Fitting a minibinder to bacterial flavodoxin

How can a small helical protein grip a surface that mixes loops, exposed aromatic rings and charges of both signs? This site on bacterial flavodoxin poses that problem: a binder must cover nonpolar patches while replacing the hydrogen bonds that polar groups lose when water leaves. All structures and outcomes here come from computation, and none rests on a binding measurement.

The target sequence is: MQGKRILVAYFSRADENTGGVGYIEKGNTRILAEMAADITKGDLFEIKTVKSYPKEYRPATEVAKQEKENNERPEINGPLPDMSQYDVIFLGYPIWWSDLPMGVYTFLEKENFAGKTIIPFCTHEGSGIGNTERFIAETTKAKVLSGLEMRGKKAQTQQAEARKDMEKWVNESLGN

The starting binder, 76 residues long, is: MISLEEAREFFDEEMVREALEFHERMDRRGRLSPRQSRRIRRLFRRLREYGGNIRRAKEDPELVEEFHEGLFDFSS

The predicted pose of the binder on its target:
Amino acid sequence: MQGKRILVAYFSRADENTGGVGYIEKGNTRILAEMAADITKGDLFEIKTVKSYPKEYRPATEVAKQEKENNERPEINGPLPDMSQYDVIFLGYPIWWSDLPMGVYTFLEKENFAGKTIIPFCTHEGSGIGNTERFIAETTKAKVLSGLEMRGKKAQTQQAEARKDMEKWVNESLGN
Amino acid sequence: MISLEEAREFFDEEMVREALEFHERMDRRGRLSPRQSRRIRRLFRRLREYGGNIRRAKEDPELVEEFHEGLFDFSS
């Protein structure tokens, strides 16, 4: 996709993760999003909810579960990107309860993706990408390509290997 | 991969029960992939083999790993 204008939009949560084994200063999805933006020379946008999730892992999972069960659309910080400037959106998110975080749906529903291509990437702790590619396609009516999935520990602790995987996948997705 | 010790910290009776019930609801709503649905059904079957005894089930490292991967996926 030579000459395509690229946005890397992502949602990520730092703080306490993986059952209290420790705090992380940069979320796993953010690590991959920064790699994608560097590889593509695309713009980077963080989807950030106005209300922060609890810093503790288990309370955060419970807030997220309630948001999903109630089909909530948490408010996100603006200003949102002007989608008319982009052809391709790399969309990054952690898997939360077998789905995207609800704040990502807020973003997808507020923006217009007509004529755009969305290329998903997710971090997970074992479940894989699930049905999230389909959920994105249903929500946006955009063309959605096959996404990348990566375990969060790899993104956090094996960044050279993660970068190699990201480079290969980005190039394949763009037809390079 | 999360260590076995880390995975066991999530493997308590209340969290396992709530996570399984949540995924059953998502399955009924058509929100789970066929792979995810099969995994959840397998986890229920494996738990029944231990008589629902979470304390005993968590001594099985393979089952602990499967529960964590299937039930507690909440990445960053």

Each design mutates the parent, meaning the best binder so far, and is compared with it.

What does Phe10→Tyr + Arg25→Glu do? In the binder's first helix, Phe10 rests against target Gly19 and Tyr57, while Arg25, in the second, forms a salt bridge with target Glu69. The design scores about level with the parent and is set aside. Tyr10 keeps the Tyr57 contact and hydrogen-bonds to target Glu16, but Glu25 has no steady partner. A gain may offset a loss, or neither may matter much.

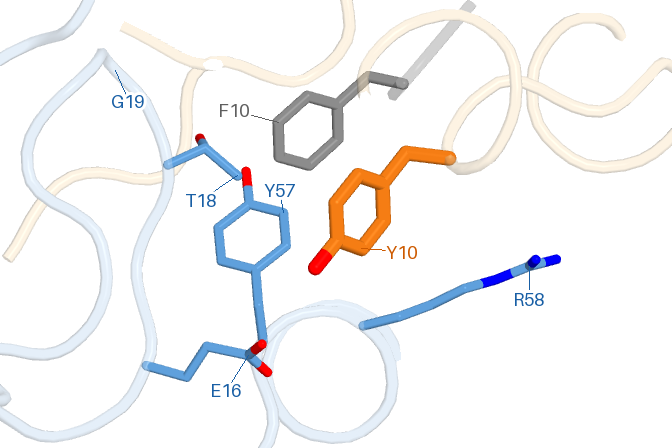
Phe10→Tyr near target Glu16 and Tyr57, with the old side chain gray, the new one orange and target residues blue. Throughout, dashed lines are the polar contacts of just the one model drawn; the discussion ignores those that don't recur across predictions.

How does Glu9→Leu + Ser76→Trp fare? Glu9, in the first helix, only grazes target Arg58. Ser76 ends the binder's tail and hydrogen-bonds to target Ser12, Arg13 and Asn28. Predicted affinity is essentially unchanged, and the parent stays. Leu9 finds no lasting contact, while Trp76 spreads across target Arg13, Ile24, Asn28, Tyr57 and their neighbors. The extra packing may only repay the cost of burying polar groups.

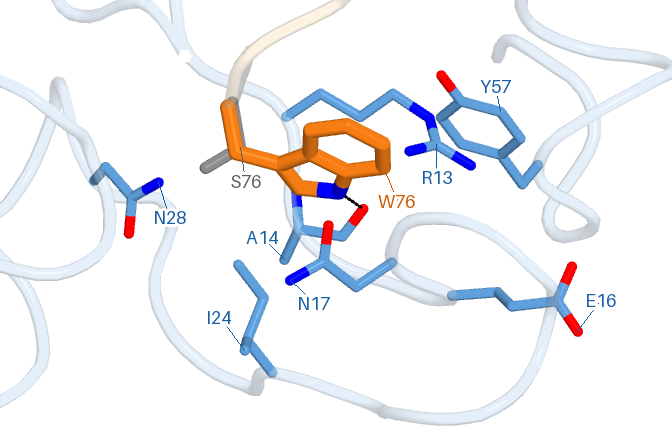
Ser76→Trp among target Arg13, Ile24, Asn28 and Tyr57.

What follows from Phe10→His + Ser76→Tyr, which replaces the ring on target Gly19 and Tyr57 and the hydroxyl beside target Asn28? The design roughly ties with the parent and is not kept. His10 merely brushes the target. Tyr76 hydrogen-bonds to target Arg13 and packs against Arg13, Ala14, Ile24 and Asn28. Again a large terminal ring fits, with no net benefit in this pairing.

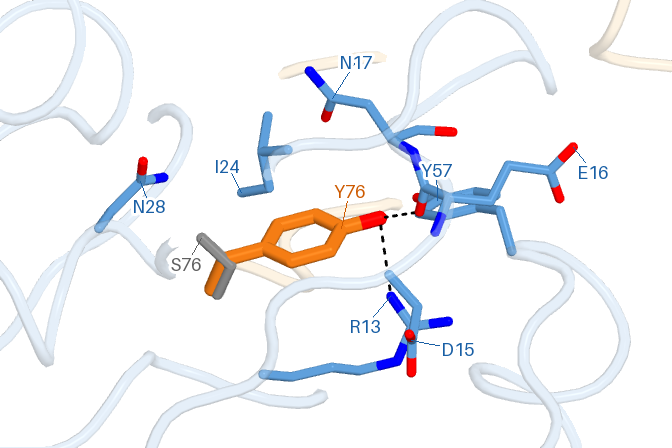
Ser76→Tyr beside target Arg13, Ile24 and Asn28.

What does Phe10→His do alone, given that the phenyl ring touches target Gly19 and Tyr57? Predicted affinity holds steady, so Phe10 remains. Here histidine packs against Tyr57 and gives up Gly19. A smaller, more polar ring seems adequate at this position.

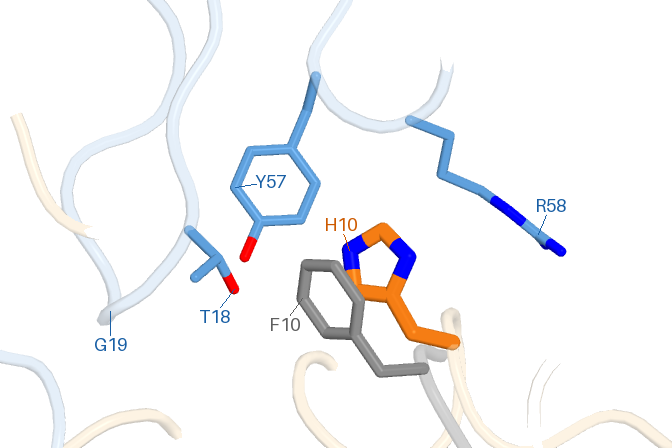
Phe10→His near target Gly19 and Tyr57.

Does Glu6→Asp matter? Binder Glu6 sits in the first helix with no steady target contact. The design scores about the same as the parent, which is retained. Asp6 is equally unengaged, and shortening a free side chain while preserving its charge probably changes little at the interface.

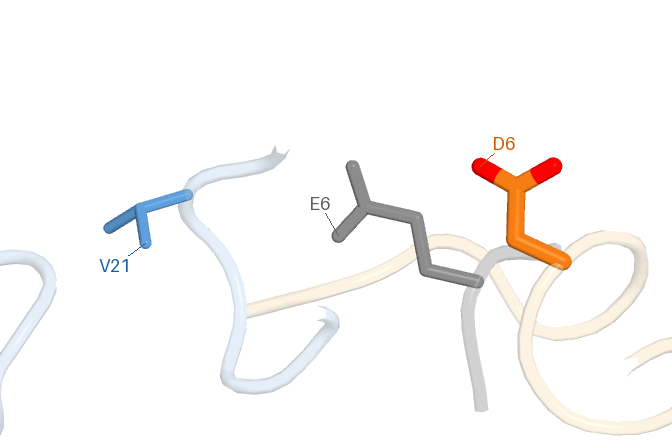
Glu6→Asp with target Val21.

What is the effect of Phe10→Tyr + Arg31→Leu? Phe10 lies on target Gly19 and Tyr57. Arg31, in the loop after the second helix, forms a salt bridge with target Asp99, hydrogen-bonds to Tyr105 and packs on Phe135, but also approaches the positive Lys68. Predicted affinity increases, and this design becomes the parent.

Tyr10 hydrogen-bonds to target Glu16 and packs against Glu16, Thr18 and Tyr57. The Leu31 backbone bonds to target Asn131, and binder Arg35 gains a salt bridge with target Glu149. Relief of the repulsion with Lys68 may help, although neither mutation is tested alone.

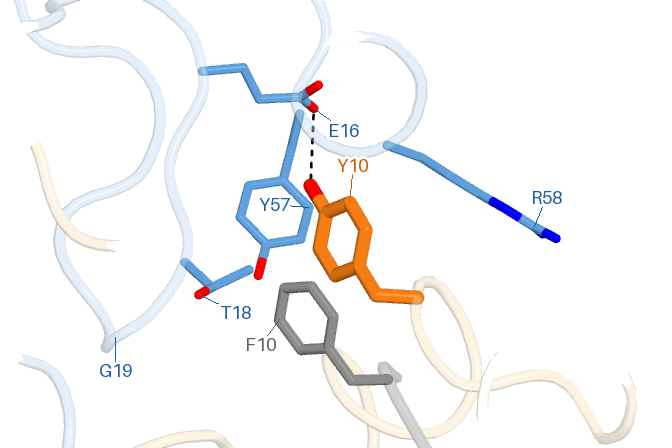
Phe10→Tyr beside target Glu16, Thr18 and Tyr57.

How does Gln36→Arg compare? In the binder's third helix, Gln36 hydrogen-bonds to target Ser98. The design scores below the parent and is dropped. Arg36 preserves that bond, but neighboring contacts disappear: binder Met26 leaves target Ser98, binder Ser33 leaves target Gly130, and binder Arg35 loses its salt bridge. The longer, charged side chain may unsettle this region, perhaps by repelling Arg35.

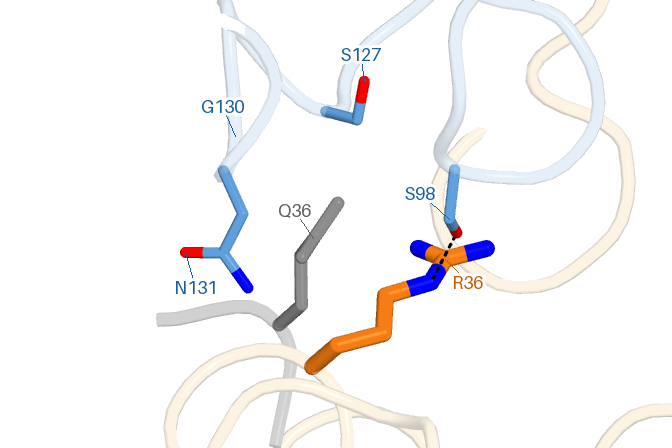
Gln36→Arg near target Ser98, Gly130 and Asn131.

What about Met15→Thr + Leu32→Tyr? Met15, in the second helix, packs against target Arg58, and the backbone of loop residue Leu32 hydrogen-bonds to target Asn131. Predicted affinity decreases, so both mutations are discarded. Thr15 still touches Arg58 and adds a hydrogen bond, while Tyr32 trades the Asn131 bond for packing on target Ser98. Binder Tyr10 also loses target Glu16. Threonine's poor fit to helices or tyrosine's bulk could be responsible.

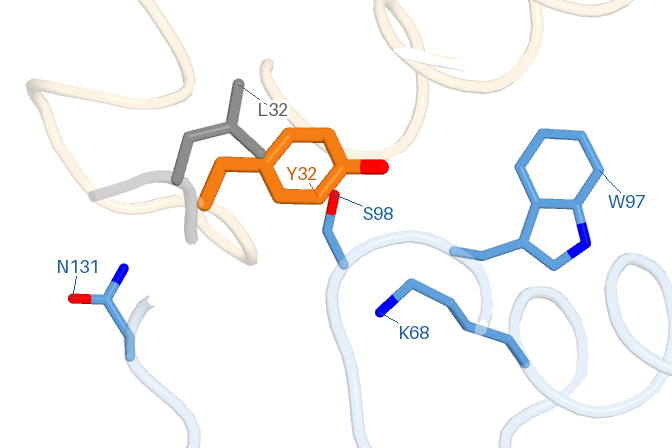
Leu32→Tyr near target Trp97, Ser98 and Asn131.

What happens with Phe22→Gln + Gln36→Ala? From the second helix, Phe22 packs against target Lys65, Lys68, Glu69 and Trp97, while Gln36 bonds to target Ser98. This design scores far below the parent and is abandoned. No reliable complex is predicted, so there are no new contacts to interpret. Losing a nonpolar cover for Trp97 is a plausible cause, but the missing Gln36 amide could also contribute.

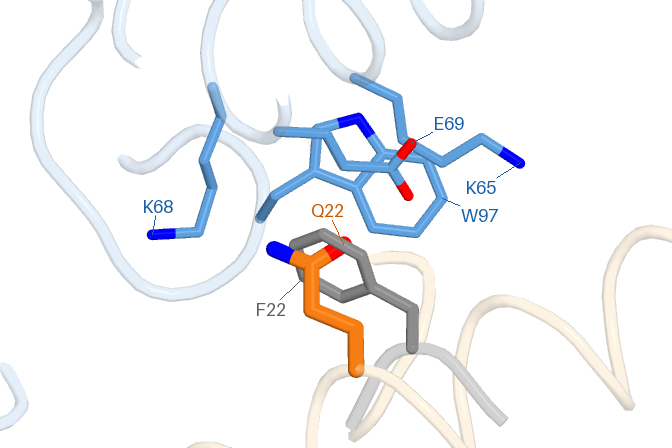
Phe22→Gln with target Lys65, Lys68, Glu69 and Trp97.

And what of Phe22→Leu, replacing the same ring against target Lys65, Lys68, Glu69 and Trp97? Predicted affinity increases, making this the new parent. Leu22 retains both lysines and Trp97 but no longer touches Glu69, and binder Glu18 now packs on target Lys65. Leucine suits a helix and may fit more comfortably between the indole ring and the lysines' hydrocarbon stems.

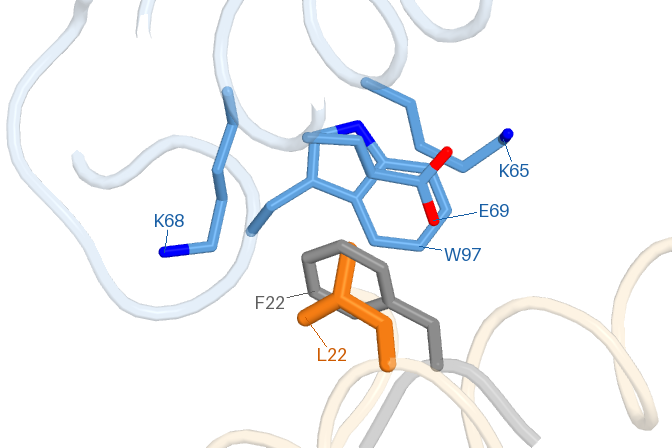
Phe22→Leu among target Lys65, Lys68, Glu69 and Trp97.

How does Glu6→Leu + Glu14→Leu perform? Glu6 now skims target Thr18, Gly19 and Gly20, and Glu14, in the second helix, has no steady partner. The design scores on a par with the parent and goes no further. Neither leucine makes a lasting target contact, so the added hydrophobic surface presumably has nothing to bury itself against.

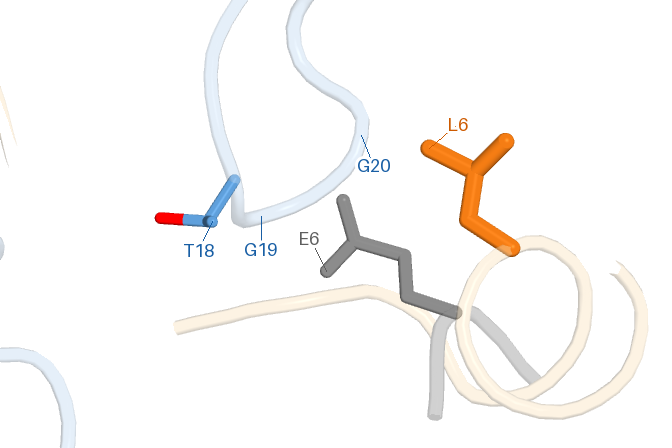
Glu6→Leu near target Thr18, Gly19 and Gly20.

What comes of Gln36→Trp + Ser76→Ala? In this parent, Gln36 lightly touches target Ser98, Gly130 and Asn131, while Ser76 hydrogen-bonds to target Ser12, Arg13 and Asn28. Predicted affinity decreases sharply, and the parent stands. The binder has no dependable modelled position. An indole at position 36 might crowd the target's loops, though this design cannot separate that from the loss of the serine hydroxyl.

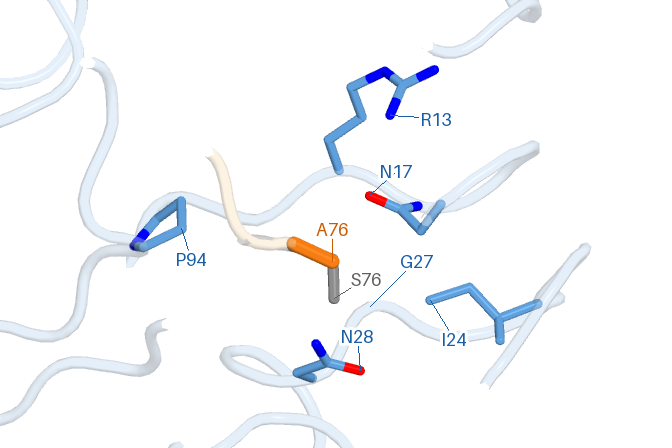
Ser76→Ala with target Arg13, Gly27 and Asn28.

How does Asp73→Ser + Ser76→Ala turn out? In the tail, Asp73 hydrogen-bonds to the backbone of target Trp97 and to the loop from Glu125 to Ser127, while Ser76 bonds to target Ser12, Arg13 and Asn28. The design scores above the parent and replaces it.

Ser73 bonds to the Glu125 backbone and packs on Ser127. Ala76 nestles against target Gly27 and Asn28, its backbone bonding to Ser12, Asn28 and Thr29, and binder Ser75 gains a bond to Asn28. Removing a carboxylate near the acidic Glu125 may help, as may the reseated terminus, but the credit cannot be divided. Alanine's acceptance here makes Trp36 the likelier culprit in the previous design.

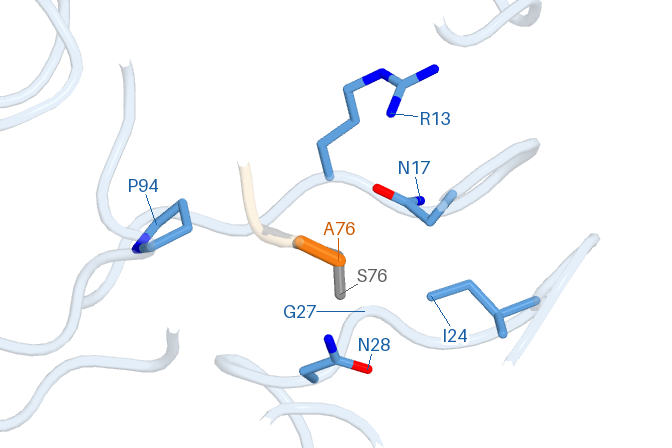
Ser76→Ala beside target Gly27 and Asn28.

What does Asp12→Ser + Glu18→Asp change? Asp12, in the loop between the first two helices, forms a salt bridge with target Arg58, and Glu18, in the second helix, packs against target Lys65. Predicted affinity increases, and both mutations are carried forward. Ser12 of the binder hardly reaches Arg58. Asp18 forms a salt bridge with Lys65 and packs on target Trp97, although it lies near the negative Glu62. The new charge pair may be better placed than the old, but these mixed contacts do not clearly explain the gain.

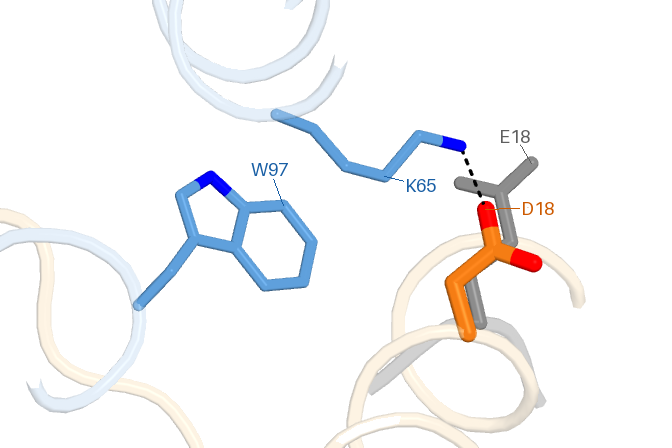
Glu18→Asp beside target Lys65 and Trp97.

What results from Leu22→Glu + Ser33→Arg? Leu22 packs against target Lys68 and Trp97, and loop residue Ser33 just reaches target Gly130 and Asn131. The design falls far below the parent and is rejected, with no trustworthy binding arrangement predicted. Glutamate could in principle pair with Lys68, but placing a charge against Trp97 is probably costly. That agrees with the Gln22 design, although both carry a second mutation, and Arg33 may interfere too.

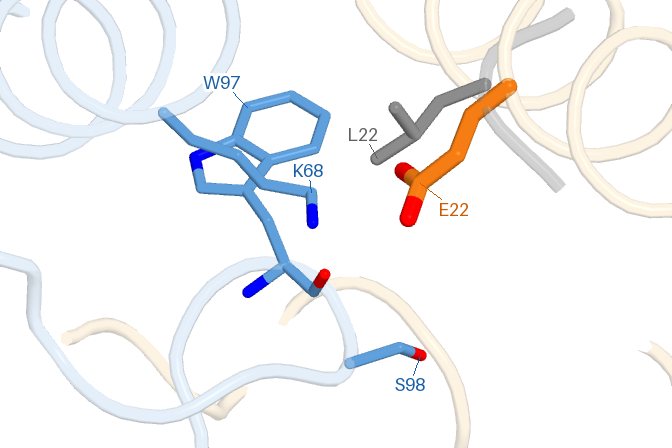
Leu22→Glu near target Lys68, Trp97 and Ser98, with the variant laid onto the parent's pose.

The best design therefore carries Phe10→Tyr + Asp12→Ser + Glu18→Asp + Phe22→Leu + Arg31→Leu + Asp73→Ser + Ser76→Ala. It scores far above the starting binder, and its interface is predicted with confidence.

Its sequence is: MISLEEAREYFSEEMVRDALELHERMDRRGLLSPRQSRRIRRLFRRLREYGGNIRRAKEDPELVEEFHEGLFSFSA

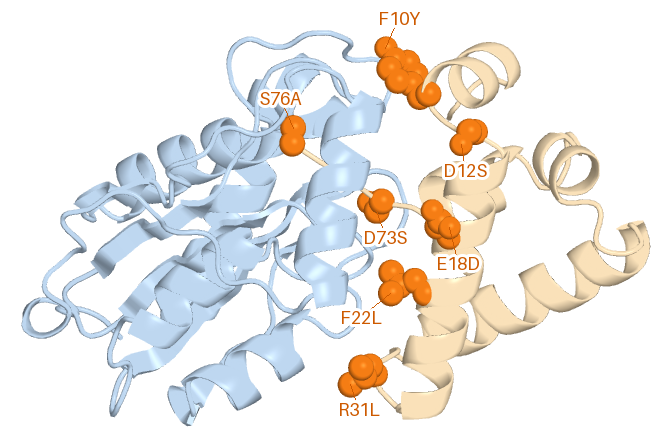
The whole final complex, with the target pale blue, the binder pale orange and side chains that differ from the start as orange spheres.

The predictions favor a binder that threads its tail among this target's loops. Binder Phe72 and Phe74, never varied here, cover target Tyr57 and Trp97, and Ser75 hydrogen-bonds to target Asn28, Thr123 and Glu125. A small, neutral residue at binder position 73 is favored together with alanine at 76, where large rings fit but show no advantage.

Elsewhere on the binder, the predictions favor leucine at 22 against target Lys68 and Trp97, a ring at 10 beside target Tyr57, and glutamine at 36 near target Ser98. The best design also places nonpolar Leu31 on target Phe135 and pairs Asp18 with target Lys65. The main things to avoid appear to be polar side chains at 22 and bulky replacements at 32, 33 or 36, though only Arg36 is tested alone. Hydrophobic residues that never reach the target bring no predicted gain.